# Reshaping a nanobody against holo-[acyl-carrier-protein] synthase

The binder covers a patch of β-strands, with flanking helices and loops, on holo-[acyl-carrier-protein] synthase from Spirochaetia. This surface mixes nonpolar side chains with acidic and basic ones. All structures and outcomes described here come from computation, not experiment.

Target sequence: MIYGIGVDIVDIERMNDSHMTPFVINRLFHPVEIENIPQQGKEAYLASRFAAKEAFVKALHTGFRKIAPRDICVVNDELGRPHYIFSDNVKDLLPKNLTSIHLSISHEKHIAIAYTVIEASM

Starting nanobody: QVQLVETGGGLVQAGGSLRLSCATSGFGSRILLMGWYRQAPGKERELVASISSRGSTIYADSVKGRFTISRDNAKNTISLEMNSLKPDDTAVYYCNIITPRNPVGDNWGQGTQVTVSS

The two are predicted to dock like this:
Amino acid sequence: MIYGIGVDIVDIERMNDSHMTPFVINRLFHPVEIENIPQQGKEAYLASRFAAKEAFVKALHTGFRKIAPRDICVVNDELGRPHYIFSDNVKDLLPKNLTSIHLSISHEKHIAIAYTVIEASM
Amino acid sequence: QVQLVETGGGLVQAGGSLRLSCATSGFGSRILLMGWYRQAPGKERELVASISSRGSTIYADSVKGRFTISRDNAKNTISLEMNSLKPDDTAVYYCNIITPRNPVGDNWGQGTQVTVSS
């Protein structure tokens, strides 16, 4: 059963170096995400991760009130598919009967978009 | 049903080396991230090193250059090679895995004690 759905769109240009200082990056992104910042396409990478964090908290119906953006980590598997990893403090905010969390990310020249579906059993 | 078994701990003199190993089983999906954590008495558990399914590694600042994490995907094992050990490295060491079905990674084993004498 679908517990929630979230979508978010992020302007890639908002992720440029003038906005994304080291201090801001450390506040918004998980250490794993920071270590994996690519040499090329940094802005699209950051925008896609931030869009995924926003989509997740929308699907959870919480916003960032009890979850910091850096508590939500996005990693790619061996096939390049994105997945969420969460810090421990997120555990109690997930549905008890959680079955699946789905994430899809796409980007174009100017925008990144993320879709999240949270499934739980009845 | 997820099982994590840490081995390789022990007593060692400062400057010595140890190699920890972790056998993982009982998970039903791909592993996204594998890691080693440690907990000293009276302190919170902290990340020591992690390795992603794509081979990307992260190390705590206190262990960079001294510790090396590695994985064997065929055997579902992860290892931590610890060199130039210091008394401050004394702790119980835990391995951990994160999967899509358990994205918090809240399954822990009993750990393995590492004690570094001065």

Residues are numbered sequentially along each chain, not by an antibody scheme. In the nanobody's binding loops, L32 and L33 of CDR1 rest on the target's strands, CDR2 reaches from target V32 and N36 across to E78, and CDR3 lies along target H83, I85, F86 and K91. Mutations always refer to the binder, and each mutant is built from and compared with the best design so far.

## S56A + V104L

The modelled interface deteriorates sharply. Alanine cannot make the hydrogen bond from S56 to target N36, and leucine enlarges a side chain already touching target F86 and K91. The mutant cannot be placed reliably, so either change could be responsible.

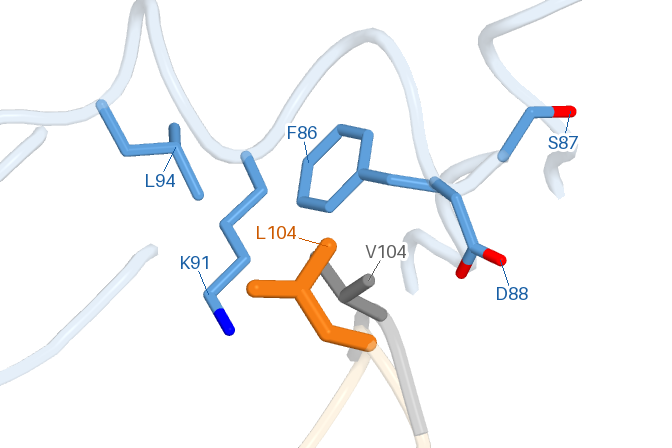
V104L near target F86 and K91, with the old side chain gray, the new one orange and target residues blue. These views use one predicted model apiece and draw its polar contacts as dashes; the description keeps to bonds found in a majority of the models.

## R30K + S53R + D106E

This combination is predicted to be very harmful, and its position on the target is uncertain. Lysine and glutamate keep the charges that pair with target E78 and K91, respectively, but alter their reach. Arginine may be too large for position 53, against target E78.

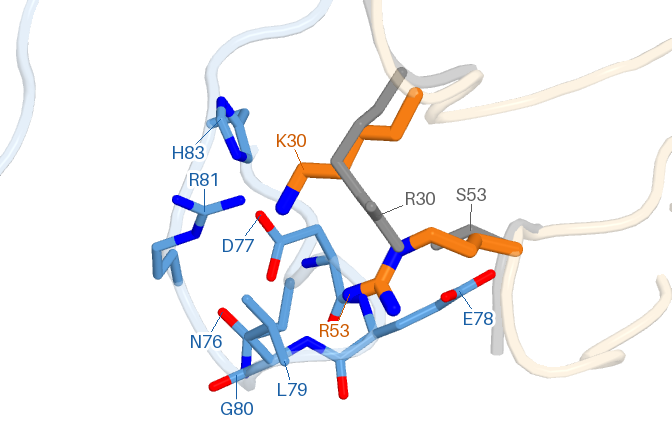
R30K and S53R, overlaid on the earlier pose, near target D77, E78 and R81.

## R30N + S53K + P100S

Again the modelled interface deteriorates greatly, leaving no dependable arrangement. Asparagine gives up the salt bridge to target E78, serine replaces a proline resting on target H83, and position 53 receives another long side chain.

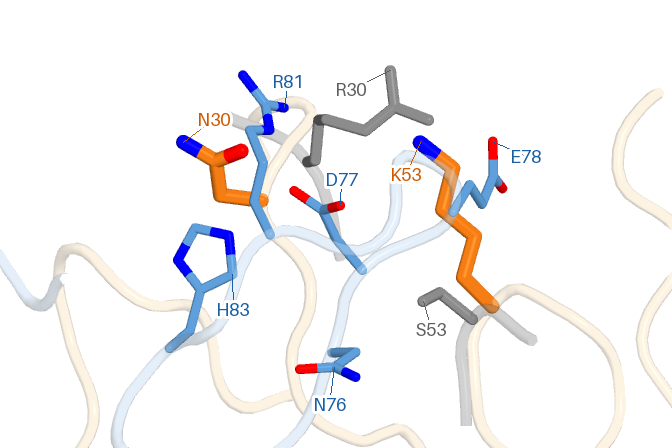
R30N and S53K, overlaid on the earlier pose, near target D77, E78 and H83.

## R30H + S56L

The pair is predicted to be harmful. H30 only grazes target D77, R81 and H83, without the salt bridge to E78. L56 rests on target E35 and N36 but cannot hydrogen-bond, and binder R54 leaves target N76. The new packing apparently does not repay these losses.

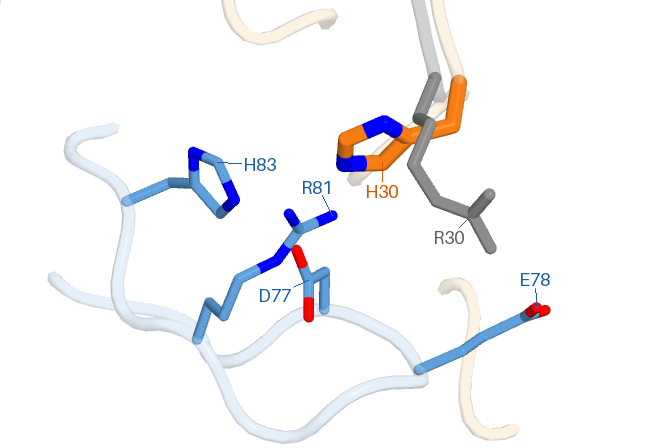
R30H beside target D77, E78, R81 and H83.

## P103L + V104N

The modelled interface deteriorates, and the binder's placement is unresolved. P103 makes a backbone hydrogen bond with target F86, which proline's rigidity may support. Asparagine also puts a polar amide where V104 meets that aromatic ring.

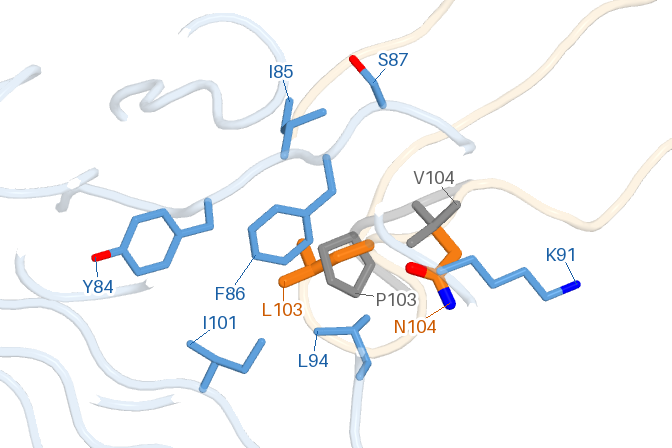
P103L and V104N, overlaid on the earlier pose, near target F86 and K91.

## R54S + S56Q + T57K

These mutations are predicted to be strongly harmful, with no trustworthy geometry. Serine shortens the side chain lying on target N76 and D77, while glutamine lengthens the partner of target N36. T57 has little contact to lose.

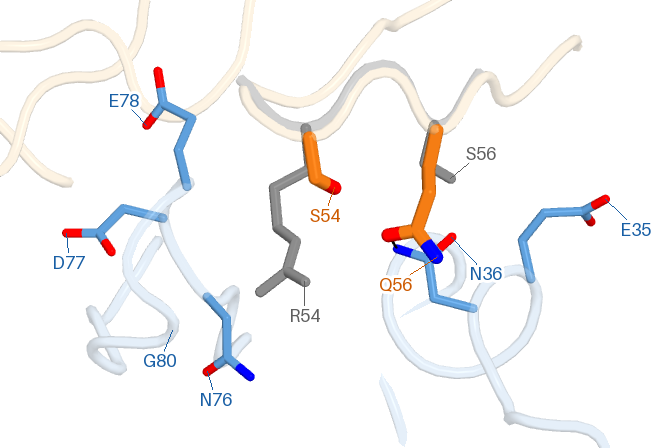
R54S and S56Q near target N36, N76 and D77.

## S53A + I98M

The modelled interface improves, and this becomes the best design so far. A53 rests on target D77, whereas serine lay against E78. M98 keeps isoleucine's contact with target I85.

The neighbors adjust too. Binder L32 gains target D77, P103 gains target I85, and R54 hydrogen-bonds to the backbone of target E78. R30 trades its salt bridge with target E78 for one with D77. A small methyl group and a flexible methionine may let the loops settle closer, although neither mutation is tested alone.

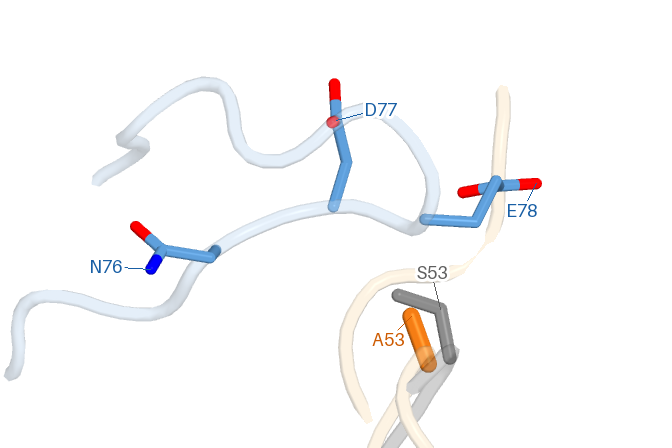
S53A beside target N76, D77 and E78.

## A53N + D106Y

A large deterioration of the modelled interface follows, and no clear placement emerges. Asparagine may crowd target D77, and tyrosine cannot replace the salt bridge from D106 to target K91.

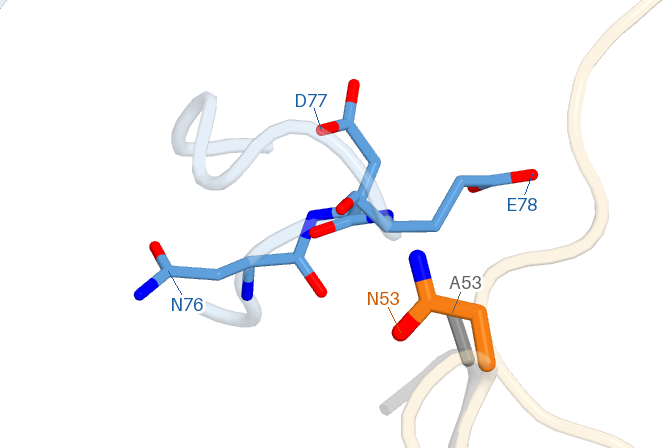
A53N, overlaid on the earlier pose, near target N76, D77 and E78.

## R30Y + R54P + D106E

Together these are predicted to be harmless, but bring no clear gain and are not kept. Y30 lies on target D77 and R81 and hydrogen-bonds to R81, trading a salt bridge for relief from a nearby like charge. P54 loses arginine's hydrogen bonds to the target backbone, and E106 touches target K91 without a salt bridge. Elsewhere, binder R71 pairs with target E78 and S56 meets target E35, so gains may offset losses.

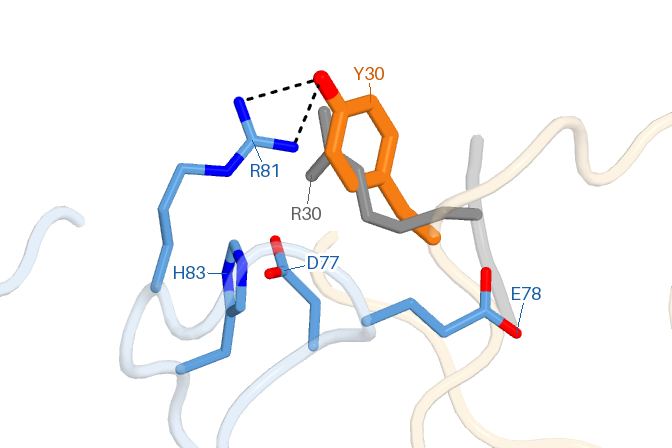
R30Y beside target D77 and R81.

## L32Y + L33T + T57R

The modelled interface deteriorates severely, with no settled binding mode. L32 fits among target V75, D77, H83 and I85, where tyrosine may be too bulky. Threonine offers less nonpolar surface than L33 to target V32 and I85. The arginine enters at the interface's edge.

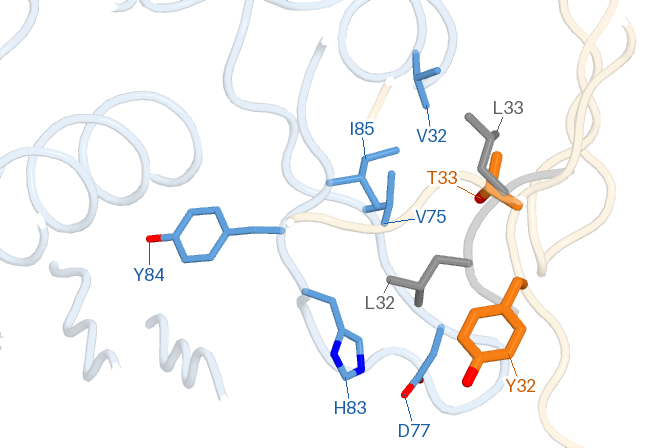
L32Y and L33T, overlaid on the earlier pose, near target V32, V75, H83 and I85.

## L32V + T57S

Though conservative, these mutations are predicted to be harmful. Binder V32 keeps target V75, H83 and I85 but no longer reaches D77. R54 loses its hydrogen bonds to the backbone of target D77 and E78, while R30 regains its salt bridge to E78. Position 57 still just brushes target E35, making the shortened leucine the likelier cause.

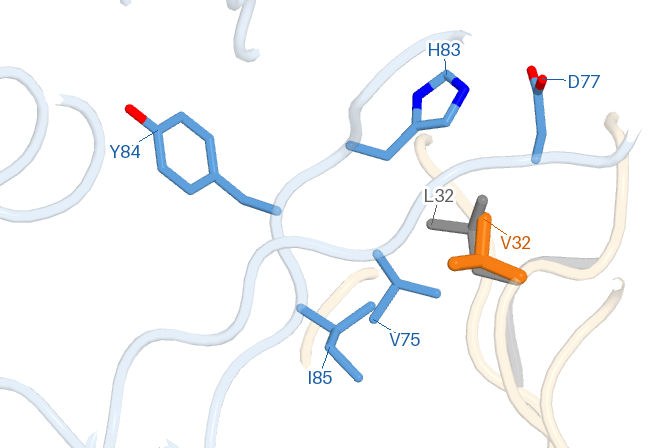
L32V among target V75, D77, H83 and I85.

## S52I + A53S + V104L

Here the modelled interface deteriorates markedly. I52 adds only glancing contact with target V32 and N36, and S53 returns from target D77 to E78. L104 reaches target L94 as well as F86 and K91, but binder D106 stops packing against K91. An added hydrophobic contact does not guarantee a better fit.

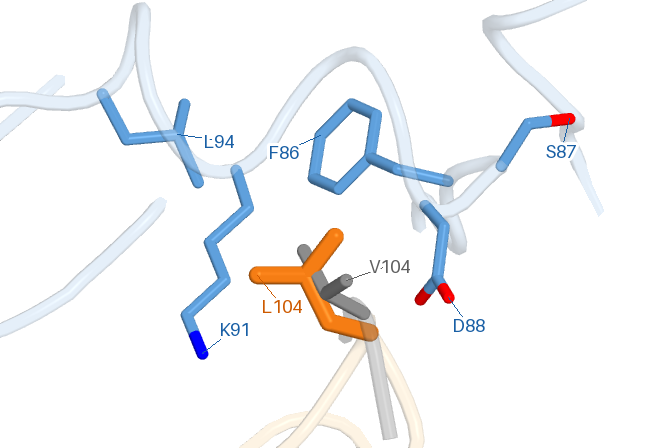
V104L beside target F86, K91 and L94.

## R30V + P103I

The pair is predicted to be highly harmful, and the binder has no convincing position. Valine removes the salt bridge to target D77. Isoleucine stays nonpolar beside target I85 and F86 but lacks proline's ring, suggesting again that backbone shape matters here.

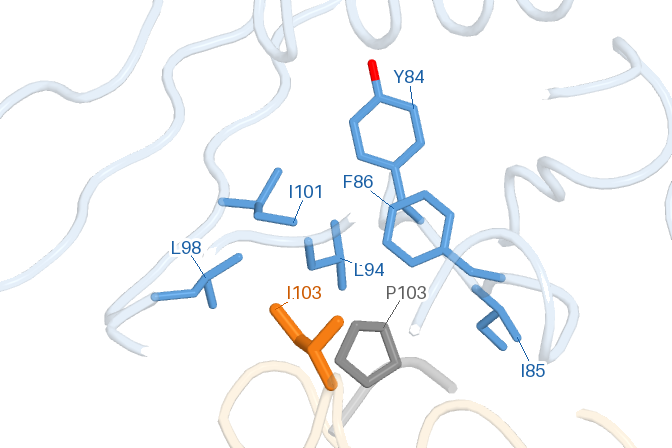
P103I near target I85 and F86.

## L33A + D106N

The modelled interface deteriorates substantially. A33 loses target V32 and scarcely reaches I85, while uncharged N106 loses target K91. Binder L32, R54 and P103 also give up contacts with target D77, E78 and I85, respectively, suggesting that the whole interface loosens.

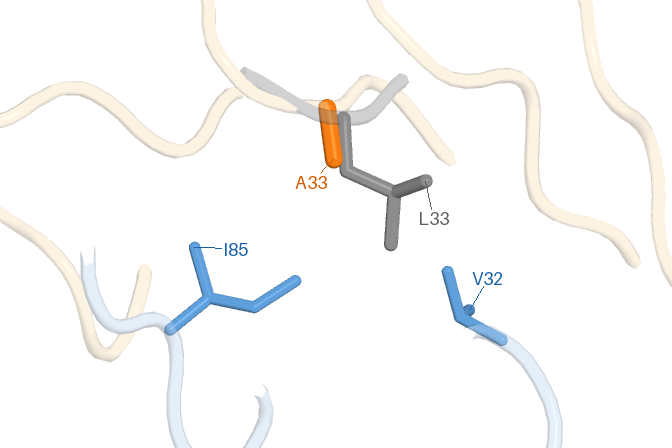
L33A beside target V32 and I85.

## R30H + R54H + V104K

This set is predicted to be very harmful, and its arrangement is uncertain. The histidines are shorter than the arginines that engage target D77 and E78, and mostly uncharged. Lysine brings a positive charge next to target K91, which may repel it.

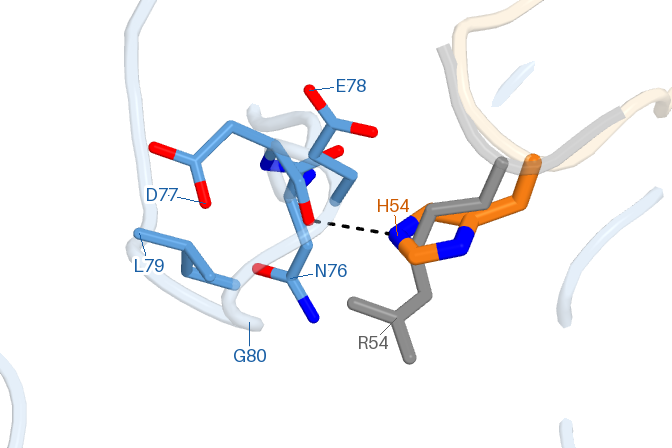
R54H near target N76, D77 and E78.

## L32N + I58V + D106T

The modelled interface deteriorates steeply, with no reliable placement. Asparagine puts a polar group against target V75 and I85, valine offers less surface to target P31, V32 and E35, and threonine removes the charge facing target K91.

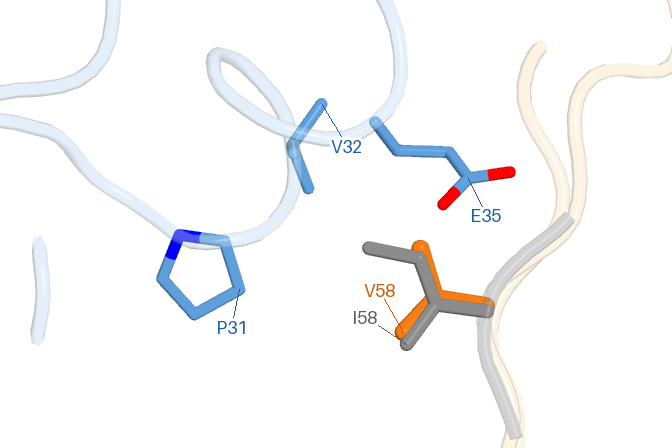
I58V, overlaid on the earlier pose, near target P31, V32 and E35.

## L32H + L33Y + R54N

These changes are predicted to be severely harmful, leaving the geometry in doubt. Rigid rings may fit poorly where the leucines meet target I85, and asparagine may not reach the target backbone as R54 does.

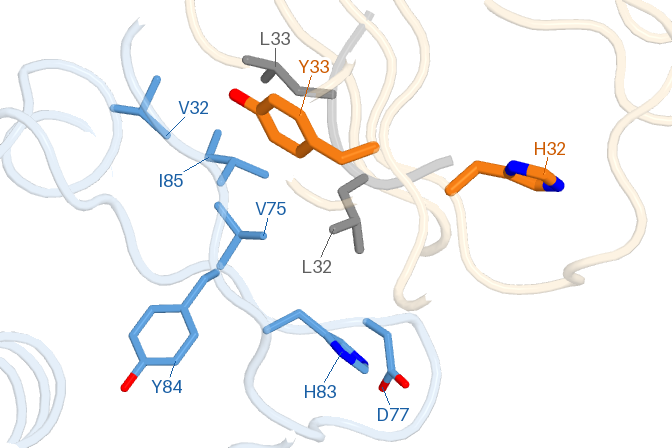
L32H and L33Y near target V32, V75, H83 and I85.

## S56M + M98I

The modelled interface deteriorates. M56 touches target N36 without serine's hydrogen bond, and I98 still meets target I85. Binder R30 regains its salt bridge to target E78, but L32, L33 and I58 lose target D77, V32 and P31, respectively. Either mutation could cause this shift.

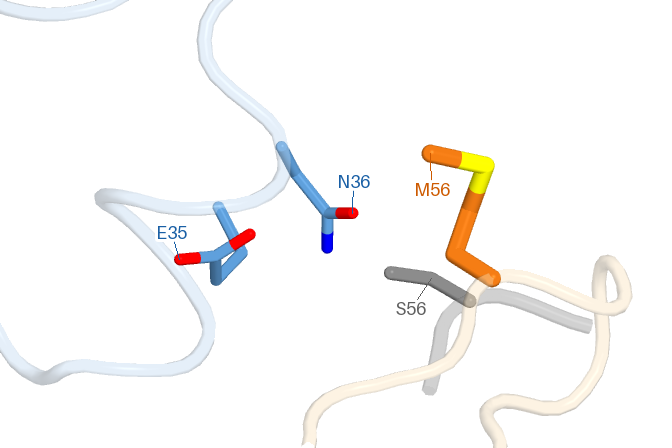
S56M beside target E35 and N36.

## R30N + T57R + I58W

The combination is predicted to be helpful and is kept. W58 lies on target P31 and E35, giving up isoleucine's contact with target V32. Its broad ring plausibly suits the proline surface. N30 only skims target D77 and H83, shedding both a salt bridge and the like charge near target R81. R57, like threonine, hardly meets target E35. The contacts do not reveal which mutation drives the gain.

R30N and T57R each appeared earlier in a poor mutant, which shows the risk of blaming every member of a group.

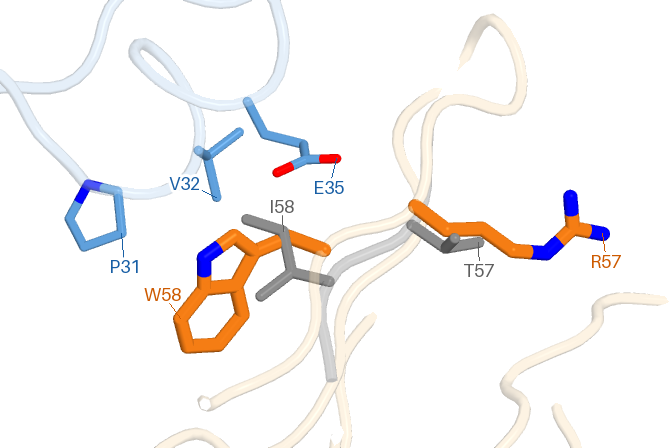
I58W and T57R near target P31, V32 and E35.

## The resulting design

The best design overall carries R30N + S53A + T57R + I58W + I98M. Its modelled interface improves greatly on the starting one, although confidence in it is only moderate.

Final nanobody: QVQLVETGGGLVQAGGSLRLSCATSGFGSNILLMGWYRQAPGKERELVASISARGSRWYADSVKGRFTISRDNAKNTISLEMNSLKPDDTAVYYCNIMTPRNPVGDNWGQGTQVTVSS

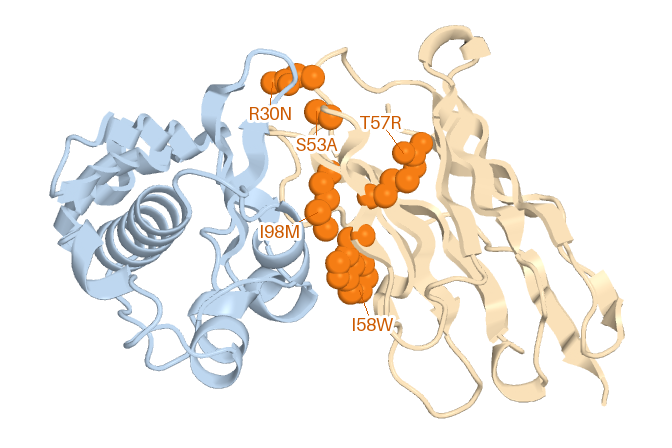
The final complex, with the target pale blue, the binder pale orange and side chains that differ from the start as orange spheres.

## What this target wants from a binder

The predictions favor nonpolar cover over target V75, H83 and I85, supplied by binder L32, L33, M98 and P100. Beside this, they favor P103 at the backbone of target F86, a compact V104, and D106 paired with target K91. In CDR2, they favor a small A53 against target D77, a serine at 56 to hydrogen-bond with target N36, and a large hydrophobic residue at 58 over target P31. R54 contributes hydrogen bonds to the target backbone, though its loss can be offset, and position 30 need not form a salt bridge.

The models argue against shrinking either leucine or making it polar or aromatic, enlarging position 53, replacing S56, P103 or V104, and removing the negative charge at 106. Because every mutant combines mutations, these preferences are inferences rather than isolated effects.